Researcher: The target is UPF0598 protein CG30010 from Drosophila melanogaster.

Target sequence: MLFLDDAKMKNFTSCFKEKDFLKFFFNRLRLNKTSRYESEFPYISLCGRERNFIRCDDTPVVFTEQLRKDDTEVLSYAHAGQVLTLPYEPHKLYMDPRNGRVYHPAAPQVGGIGLVRSKLAIELSQHFEFLAGEASPTHFQWNGERLELQNEWVNNTQRFPMNEDCK

Starting nanobody, numbered sequentially along the chain: QGQLVESGGGLVQPGGSLRLSCADAGDISTYAQMAWYRQAPGKERELVARIFEYLPPIYADFVKGRFTISRDNAKSTLYLQMNSLKPEDTAMYYCARWTRGPTAEVYWGQGTRVTVSA

The two are predicted to dock like this:
């Protein structure tokens, strides 16, 4: 869920339900490097002369659905169907050992990481494999293959969760 | 640090049930993950079930719906309800927990023995 100047994104998206607007919004979304309100609003989205200061519970990109596009699998975000998608990279699924939340790579300009929403994360987590003693999954079962998870990409990402106690 | 103490093991006939408990003197709500593992003689320790804060529990394939993991934060206790027990379930059962933080550390209990035989 995204907040626009302390307003819930829910009202924003419910009122407009326009995928072209969501595409415009996310294409202009960036890390807040303006030196203004960075602690409260880690992101901005530019709209004409205005700067929309953005905060969210965890990441602004939230993957909501797994779709098939042509001959490839993609993750859709922001409930936008085919309009907002990124290539699905199952070997880069990352479960945070602190809270069990599941993440996937997203665009670098918004921190490089997106949350997999609970409903999708539940479906995907059934395929995680944990070797003994490991806090994080080590393998992922995908299309009959046993993939080794590669989570080094997480080290080059930025997140600004509102509550580090796993809200 | 708290100490994990398993109980509830014992001898049971095939088809029977047992409920394992894992008590921790500390506050288990501070752990993001807890799990049950088992080890039969001469075999490697293997996952039975794992419980998370934000995901549903994960069960090993051999569980096939027979076991249920749960936790009661008020009693600081992790449970494993085991139904329809089979002789191949005979093993030492261990409780495990992981600390929160970037370097999650595993802590193991001493184990409780489950024997399934006629």
């Amino acid at each position: 869920m995204l907040f626009l100047d302390d307003a819930k994104m829910k009202n924003f998206t419910s009122c407009f339900k326009e995928k072209d607007f969501l595409k415009f919004f996310f294409n202009r979304l960036r890390l807040n490097k303006t030196s203004r309100y960075e602690s409260e609003f880690p992101y901005i989205s530019l709209c004409g002369r205005e700067r929309n200061f953005i905060r969210c519970d965890d990441t602004p990109v939230v993957f909501t659905e797994q779709l098939r596009k042509d001959d490839t699998e993609v993750l859709s975000y922001a409930h936008a169907g085919q309009v907002l998608t990124l290539p699905y990279e199952p070997h880069k699924l990352y479960m945070d050992p602190r809270n069990g939340r599941v993440y996937h790579p997203a665009a670098p300009q918004v921190g490089g990481i997106g949350l997999v929403r609970s409903k999708l994360a539940i479906e995907l987590s059934q395929h995680f494999e944990f070797l003994a003693g490991e806090a994080s999954p080590t393998h992922f079962q995908w299309n009959g293959e046993r993939l080794e998870l590669q989570n080094e990409w997480v080290n080059n990402t930025q997140r600004f969760p509102m509550n580090e106690d796993c809200k | 640090q708290g100490q994990l103490v398993e109980s509830g093991g014992g001898l049971v006939q095939p088809g029977g049930s047992l409920r394992l408990s894992c008590a921790d003197a500390g506050d288990i709500s501070t752990y993001a993950q807890m799990a049950w593992y088992r080890q039969a003689p001469g075999k490697e320790r293997e996952l039975v079930a794992r419980i998370f804060e934000y995901l549903p529990p994960i069960y090993a394939d051999f569980v096939k719906g027979r076991f249920t993991i749960s936790r009661d934060n008020a009693k600081s206790t992790l449970y494993l309800q085991m139904n329809s027990l089979k002789p191949e379930d005979t093993a030492m059962y261990y409780c495990a927990r992981w600390t929160r933080g970037p370097t999650a550390e595993v802590y193991w209990g001493q184990g409780t023995r489950v024997t399934v035989s006629a």

Modeller: Every structure and outcome here is a computational prediction, with no laboratory measurement behind it.

Researcher: What does Pro56Phe do in the binder's CDR2?

Modeller: It ranks about level, so the starting design remains the baseline. Proline rests against target Ile122, but the variant has no reliable pose to show where phenylalanine goes.

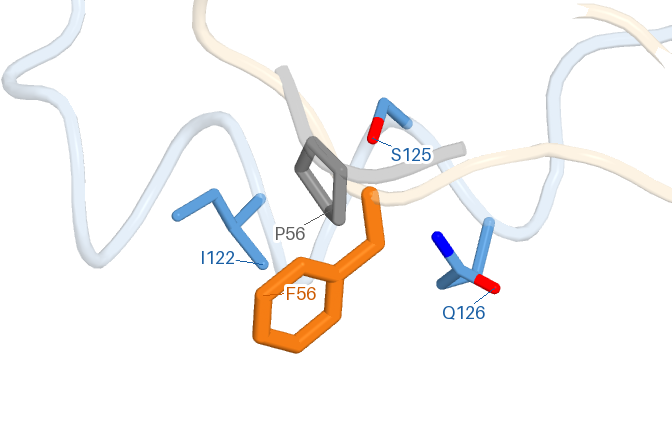
Pro56Phe near target Ile122, Ser125 and Gln126, with the old side chain gray, the new one orange and target residues blue. Dashes in these pictures mark polar contacts in a single prediction; the text goes by what most predictions agree on, which may be fewer bonds.

Researcher: And Arg50Val, in the same loop?

Modeller: Computed binding goes down. Arginine lies against target Phe130 and hydrogen-bonds to the Glu134 backbone. The variant's placement is uncertain, but valine is short and has no side-chain donor, which may explain the loss.

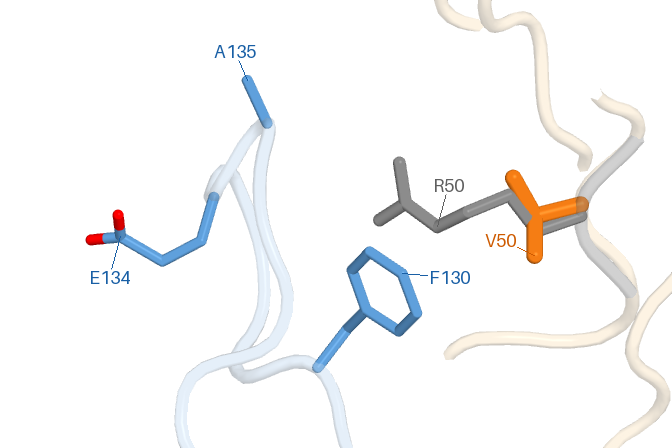
Arg50Val with target Phe130, Glu134 and Ala135.

Researcher: How does Ala104Ile fare in CDR3?

Modeller: It ranks higher and becomes the baseline. Alanine only grazes target Pro97 and Ala135, whereas isoleucine settles against Pro97, plausibly burying more nonpolar surface. Binder Tyr54 also gains a backbone-to-backbone hydrogen bond with target Asn99, and binder Trp108 meets target Ala132.

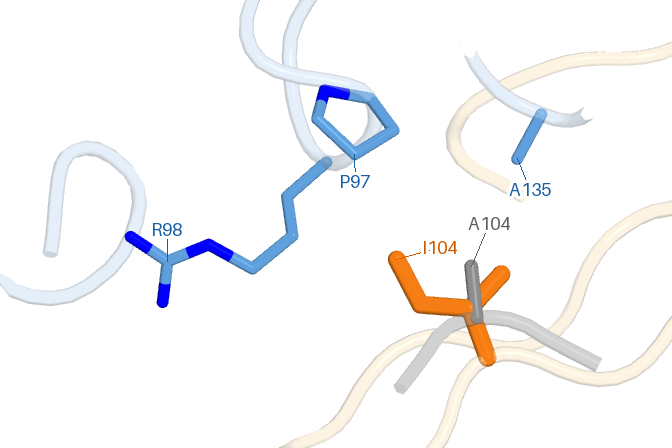
Ala104Ile with target Pro97, Arg98 and Ala135.

Researcher: What about Pro57Asn in CDR2?

Modeller: The ranking holds steady, and proline stays. Both residues just brush target Gln126. Binder Ile104 gains target Ala135, while the Tyr54 backbone bond disappears and binder Leu55 and Ile58 lose target Ala121 and Ser125, respectively.

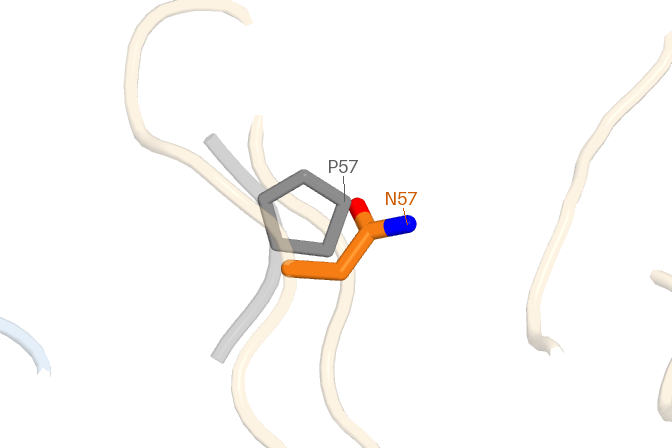
Pro57Asn in the binder.

Researcher: And next door, Ile58Tyr?

Modeller: That swap is expected to hurt badly. Isoleucine fits against target Ser125 and Phe130. Tyrosine's large ring may not fit there, though no dependable pose emerges to confirm it.

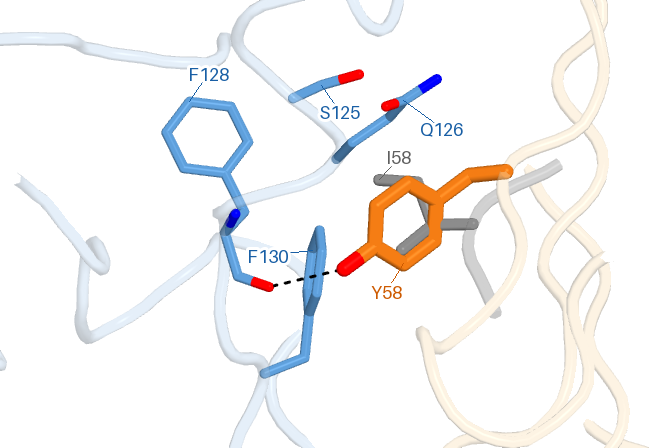
Ile58Tyr with target Ser125, Gln126, Phe128 and Phe130.

Researcher: What happens with Leu55Lys in CDR2?

Modeller: Computed binding hardly moves, so leucine stays. It touches target Met95, Gly100, Ala121 and Ser125. Lysine keeps the Gly100 contact and hydrogen-bonds to that residue's backbone and to Ser125, perhaps offsetting the lost nonpolar packing.

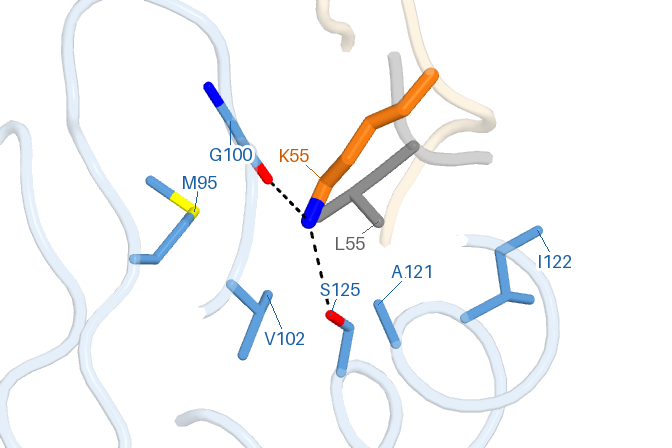
Leu55Lys with target Met95, Gly100, Ala121 and Ser125.

Researcher: How does Pro57Thr compare with the baseline?

Modeller: It ranks lower. Proline's faint touch on target Gln126 goes, along with the same neighboring contacts lost with asparagine. Since that variant ranks level, these losses don't explain the drop.

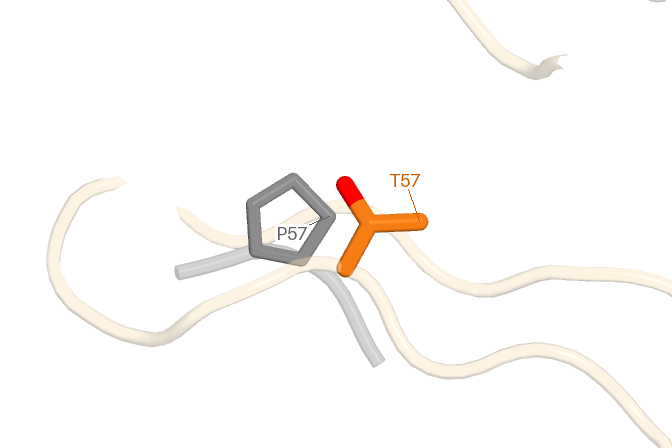
Pro57Thr in the binder.

Researcher: What about Val106Glu in CDR3?

Modeller: It is expected to hurt. Valine only skims target Gly133, and the variant cannot be placed with confidence, so the contacts leave the cause open.

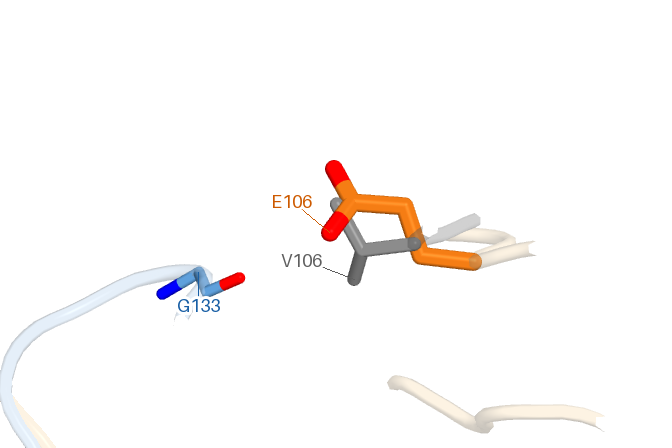
Val106Glu with target Gly133.

Researcher: Back in CDR2, what does Pro56Gln do?

Modeller: Computed binding goes up, and the swap joins Ala104Ile in the baseline. Glutamine keeps proline's contact with target Ile122. Binder Leu55 now reaches that residue too, and the backbone of binder Pro57 hydrogen-bonds to target Gln126, although the Tyr54 backbone bond and Trp108 contact are lost. Removing proline's constraint may let the loop settle against the target's helix.

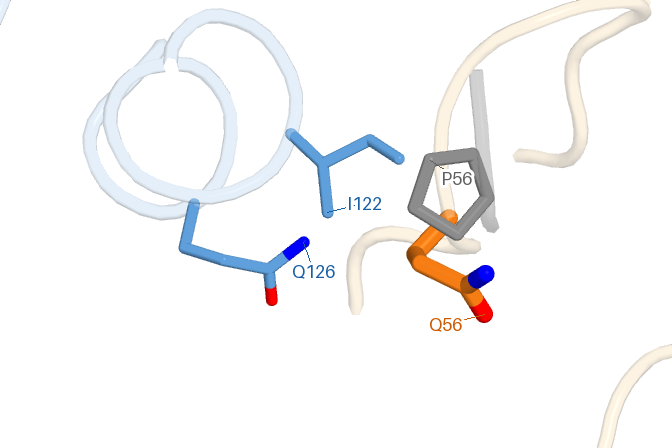
Pro56Gln with target Ile122 and Gln126.

Researcher: And Gly101Thr in CDR3?

Modeller: It makes little difference and isn't kept. Glycine grazes target Arg98, while threonine finds no lasting partner. New contacts elsewhere, including binder Ala32 with target Arg98, bring no clear benefit.

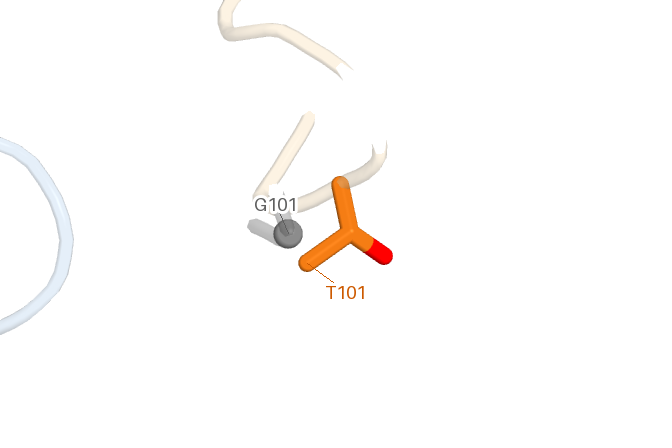
Gly101Thr in the binder.

Researcher: What comes of Phe52Val in CDR2?

Modeller: This variant ranks far higher and becomes the baseline. Phenylalanine contacts target Met95 and Phe130, and valine keeps only Met95. However, binder Tyr54 regains its backbone bond with target Asn99 and leans on target Arg101. The smaller side chain may let the loop seat better.

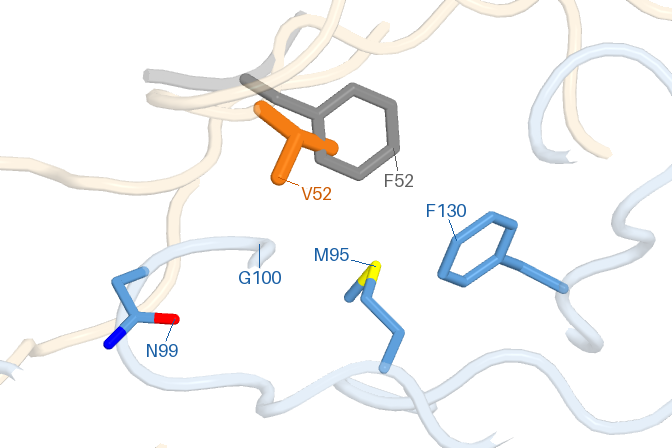
Phe52Val with target Met95, Asn99, Gly100 and Phe130.

Researcher: How about Ile104Gly in CDR3?

Modeller: Computed binding is about the same, and isoleucine stays. Glycine gives up target Pro97 and only skims Ala135. Binder Val52 and Arg100 gain packing against target Gly100 and Arg98, respectively, which may compensate. Bulk alone therefore doesn't explain this position.

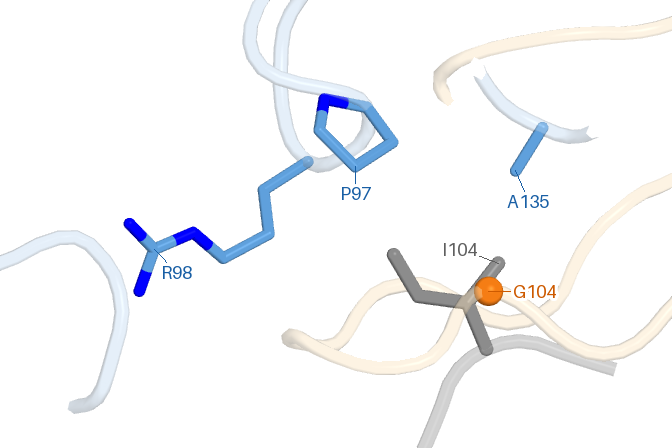
Ile104Gly with target Pro97, Arg98 and Ala135.

Researcher: What does Glu53Asp do in CDR2?

Modeller: Computed binding goes down sharply. Glutamate makes only glancing contact with target Arg98 and Asn99, and the variant has no trustworthy pose. Aspartate keeps the charge and is just one carbon shorter, and the contacts don't account for so large an effect.

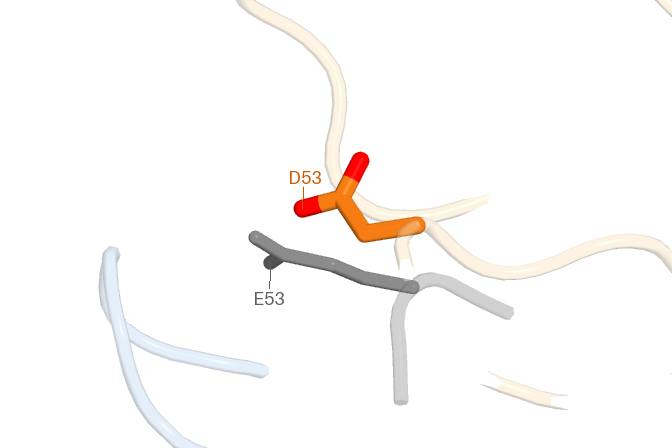
Glu53Asp, with the old binder laid onto the new pose.

Researcher: And Ile58Leu?

Modeller: It ranks alongside the baseline, which is unchanged. Both isomers lie against target Ser125 and Phe130, suggesting that either medium-sized aliphatic side chain suits this patch.

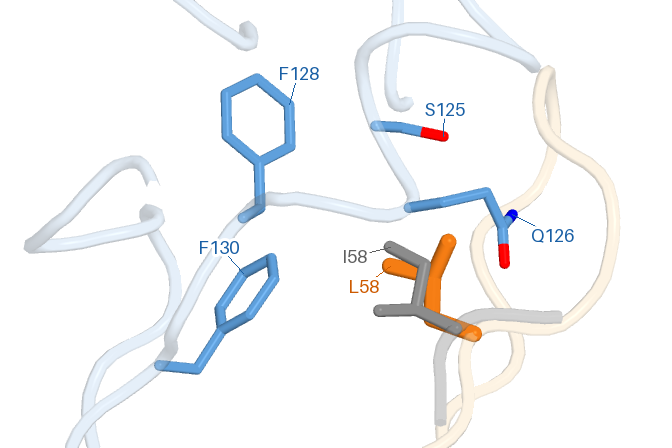
Ile58Leu with target Ser125, Gln126, Phe128 and Phe130.

Researcher: What about Val52Leu?

Modeller: It ranks far lower. Leucine still touches target Met95, and binder Leu55 gains contacts, but the Tyr54 backbone bond is lost and binder Glu53 approaches target Asp165, another negative charge. A side chain longer than valine may shift the loop unfavorably.

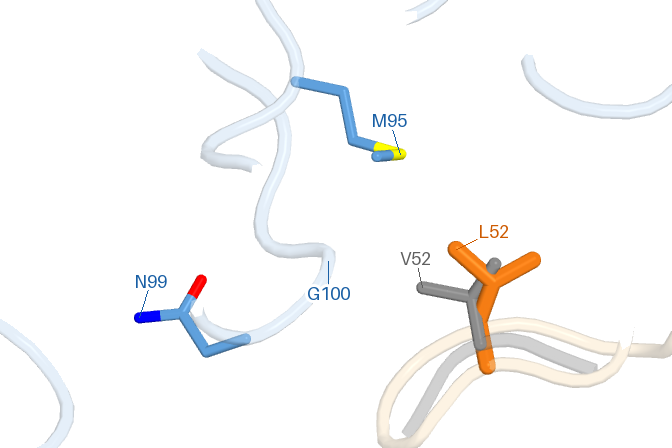
Val52Leu with target Met95, Asn99 and Gly100.

Researcher: How does Ile104Val fare?

Modeller: No real change is expected, so isoleucine remains. Valine keeps target Pro97 and adds Arg98 and Ala135. Losses elsewhere may cancel that gain, including the Tyr54 backbone bond and binder Trp98's packing against target Gly133.

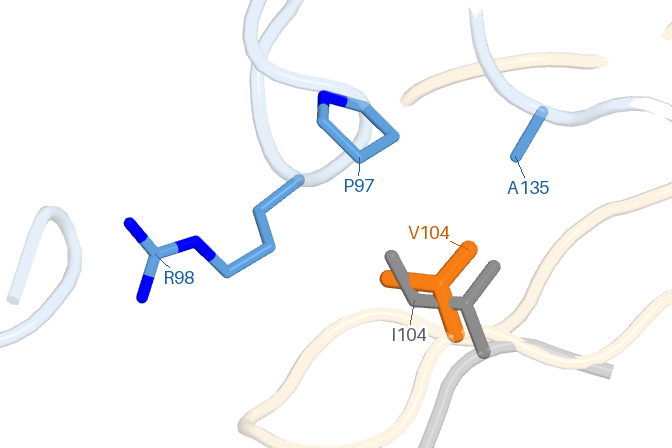
Ile104Val with target Pro97, Arg98 and Ala135.

Researcher: And Ala32Leu in CDR1?

Modeller: The ranking scarcely shifts, and the swap isn't adopted. Leucine presses against target Arg98 and Asn99, which alanine only brushes. Binder Tyr54 meanwhile loses target Asn99 and Arg101, so one set of contacts seems to replace another.

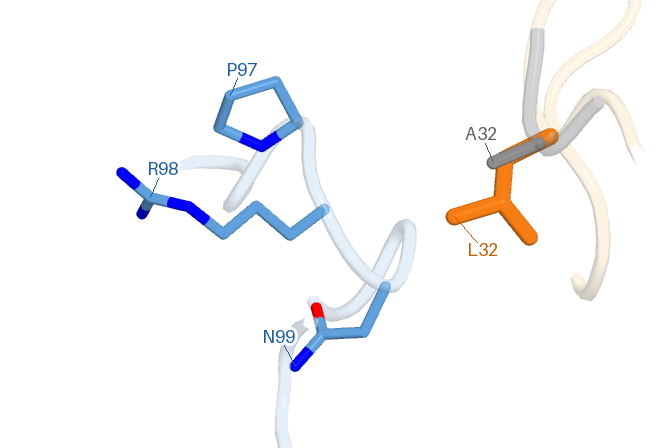
Ala32Leu with target Pro97, Arg98 and Asn99.

Researcher: What happens with Arg50Tyr in CDR2?

Modeller: It is expected to hurt greatly. The variant's pose is unresolved, but tyrosine, like valine, probably cannot reproduce arginine's combination of packing against target Phe130 and bonding to the Glu134 backbone.

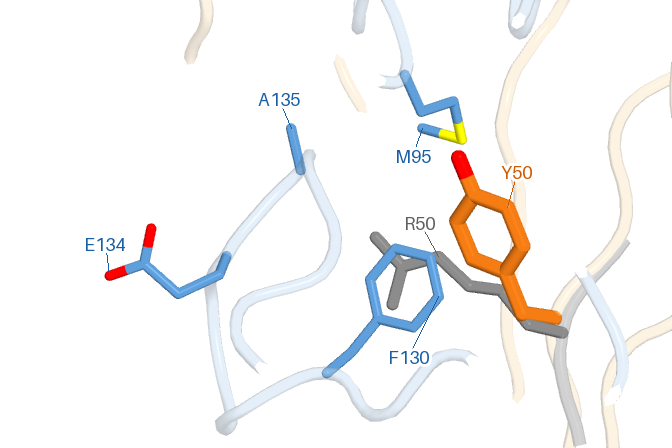
Arg50Tyr with target Met95, Phe130, Glu134 and Ala135.

Researcher: Which design comes out best overall?

Modeller: Phe52Val/Pro56Gln/Ala104Ile, which ranks far higher than the start and has a confidently predicted interface.

Final sequence: QGQLVESGGGLVQPGGSLRLSCADAGDISTYAQMAWYRQAPGKERELVARIVEYLQPIYADFVKGRFTISRDNAKSTLYLQMNSLKPEDTAMYYCARWTRGPTIEVYWGQGTRVTVSA

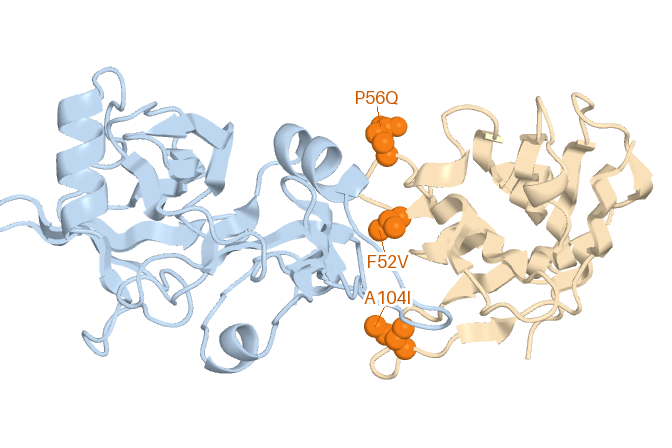
The final complex, with the target pale blue, the binder pale orange and side chains that differ from the start as orange spheres.

Researcher: What does this target want from a binder?

Modeller: The predictions favor hydrogen bonds to the backbone of its loops, combined with well-fitted nonpolar packing. Binder Gln33, Tyr54 and Arg100 bond to the target loop from Pro97 to Asn99, while binder Tyr37, Arg50 and Trp98 bond to the stretch from Leu131 to Glu134. Framework residues Arg45, Leu47 and Trp108 add packing around target Phe130 and Ala132. Of these binder positions, only 50 is varied, and arginine ranks above both valine and tyrosine.

Elsewhere in CDR2, the predictions favor a compact valine at 52 against target Met95, glutamine at 56 against target Ile122, and isoleucine or leucine at 58 against target Ser125 and Phe130. Binder position 55 accepts leucine or lysine. In CDR3, isoleucine at 104 ranks above alanine, though valine and glycine match it in the later baseline.

The binder swaps expected to hurt most are tyrosine at 50 or 58, leucine at 52 and aspartate at 53. Threonine at 57 and glutamate at 106 are also worth avoiding. A conservative swap, or one at a position that hardly meets the target, can still lower computed binding.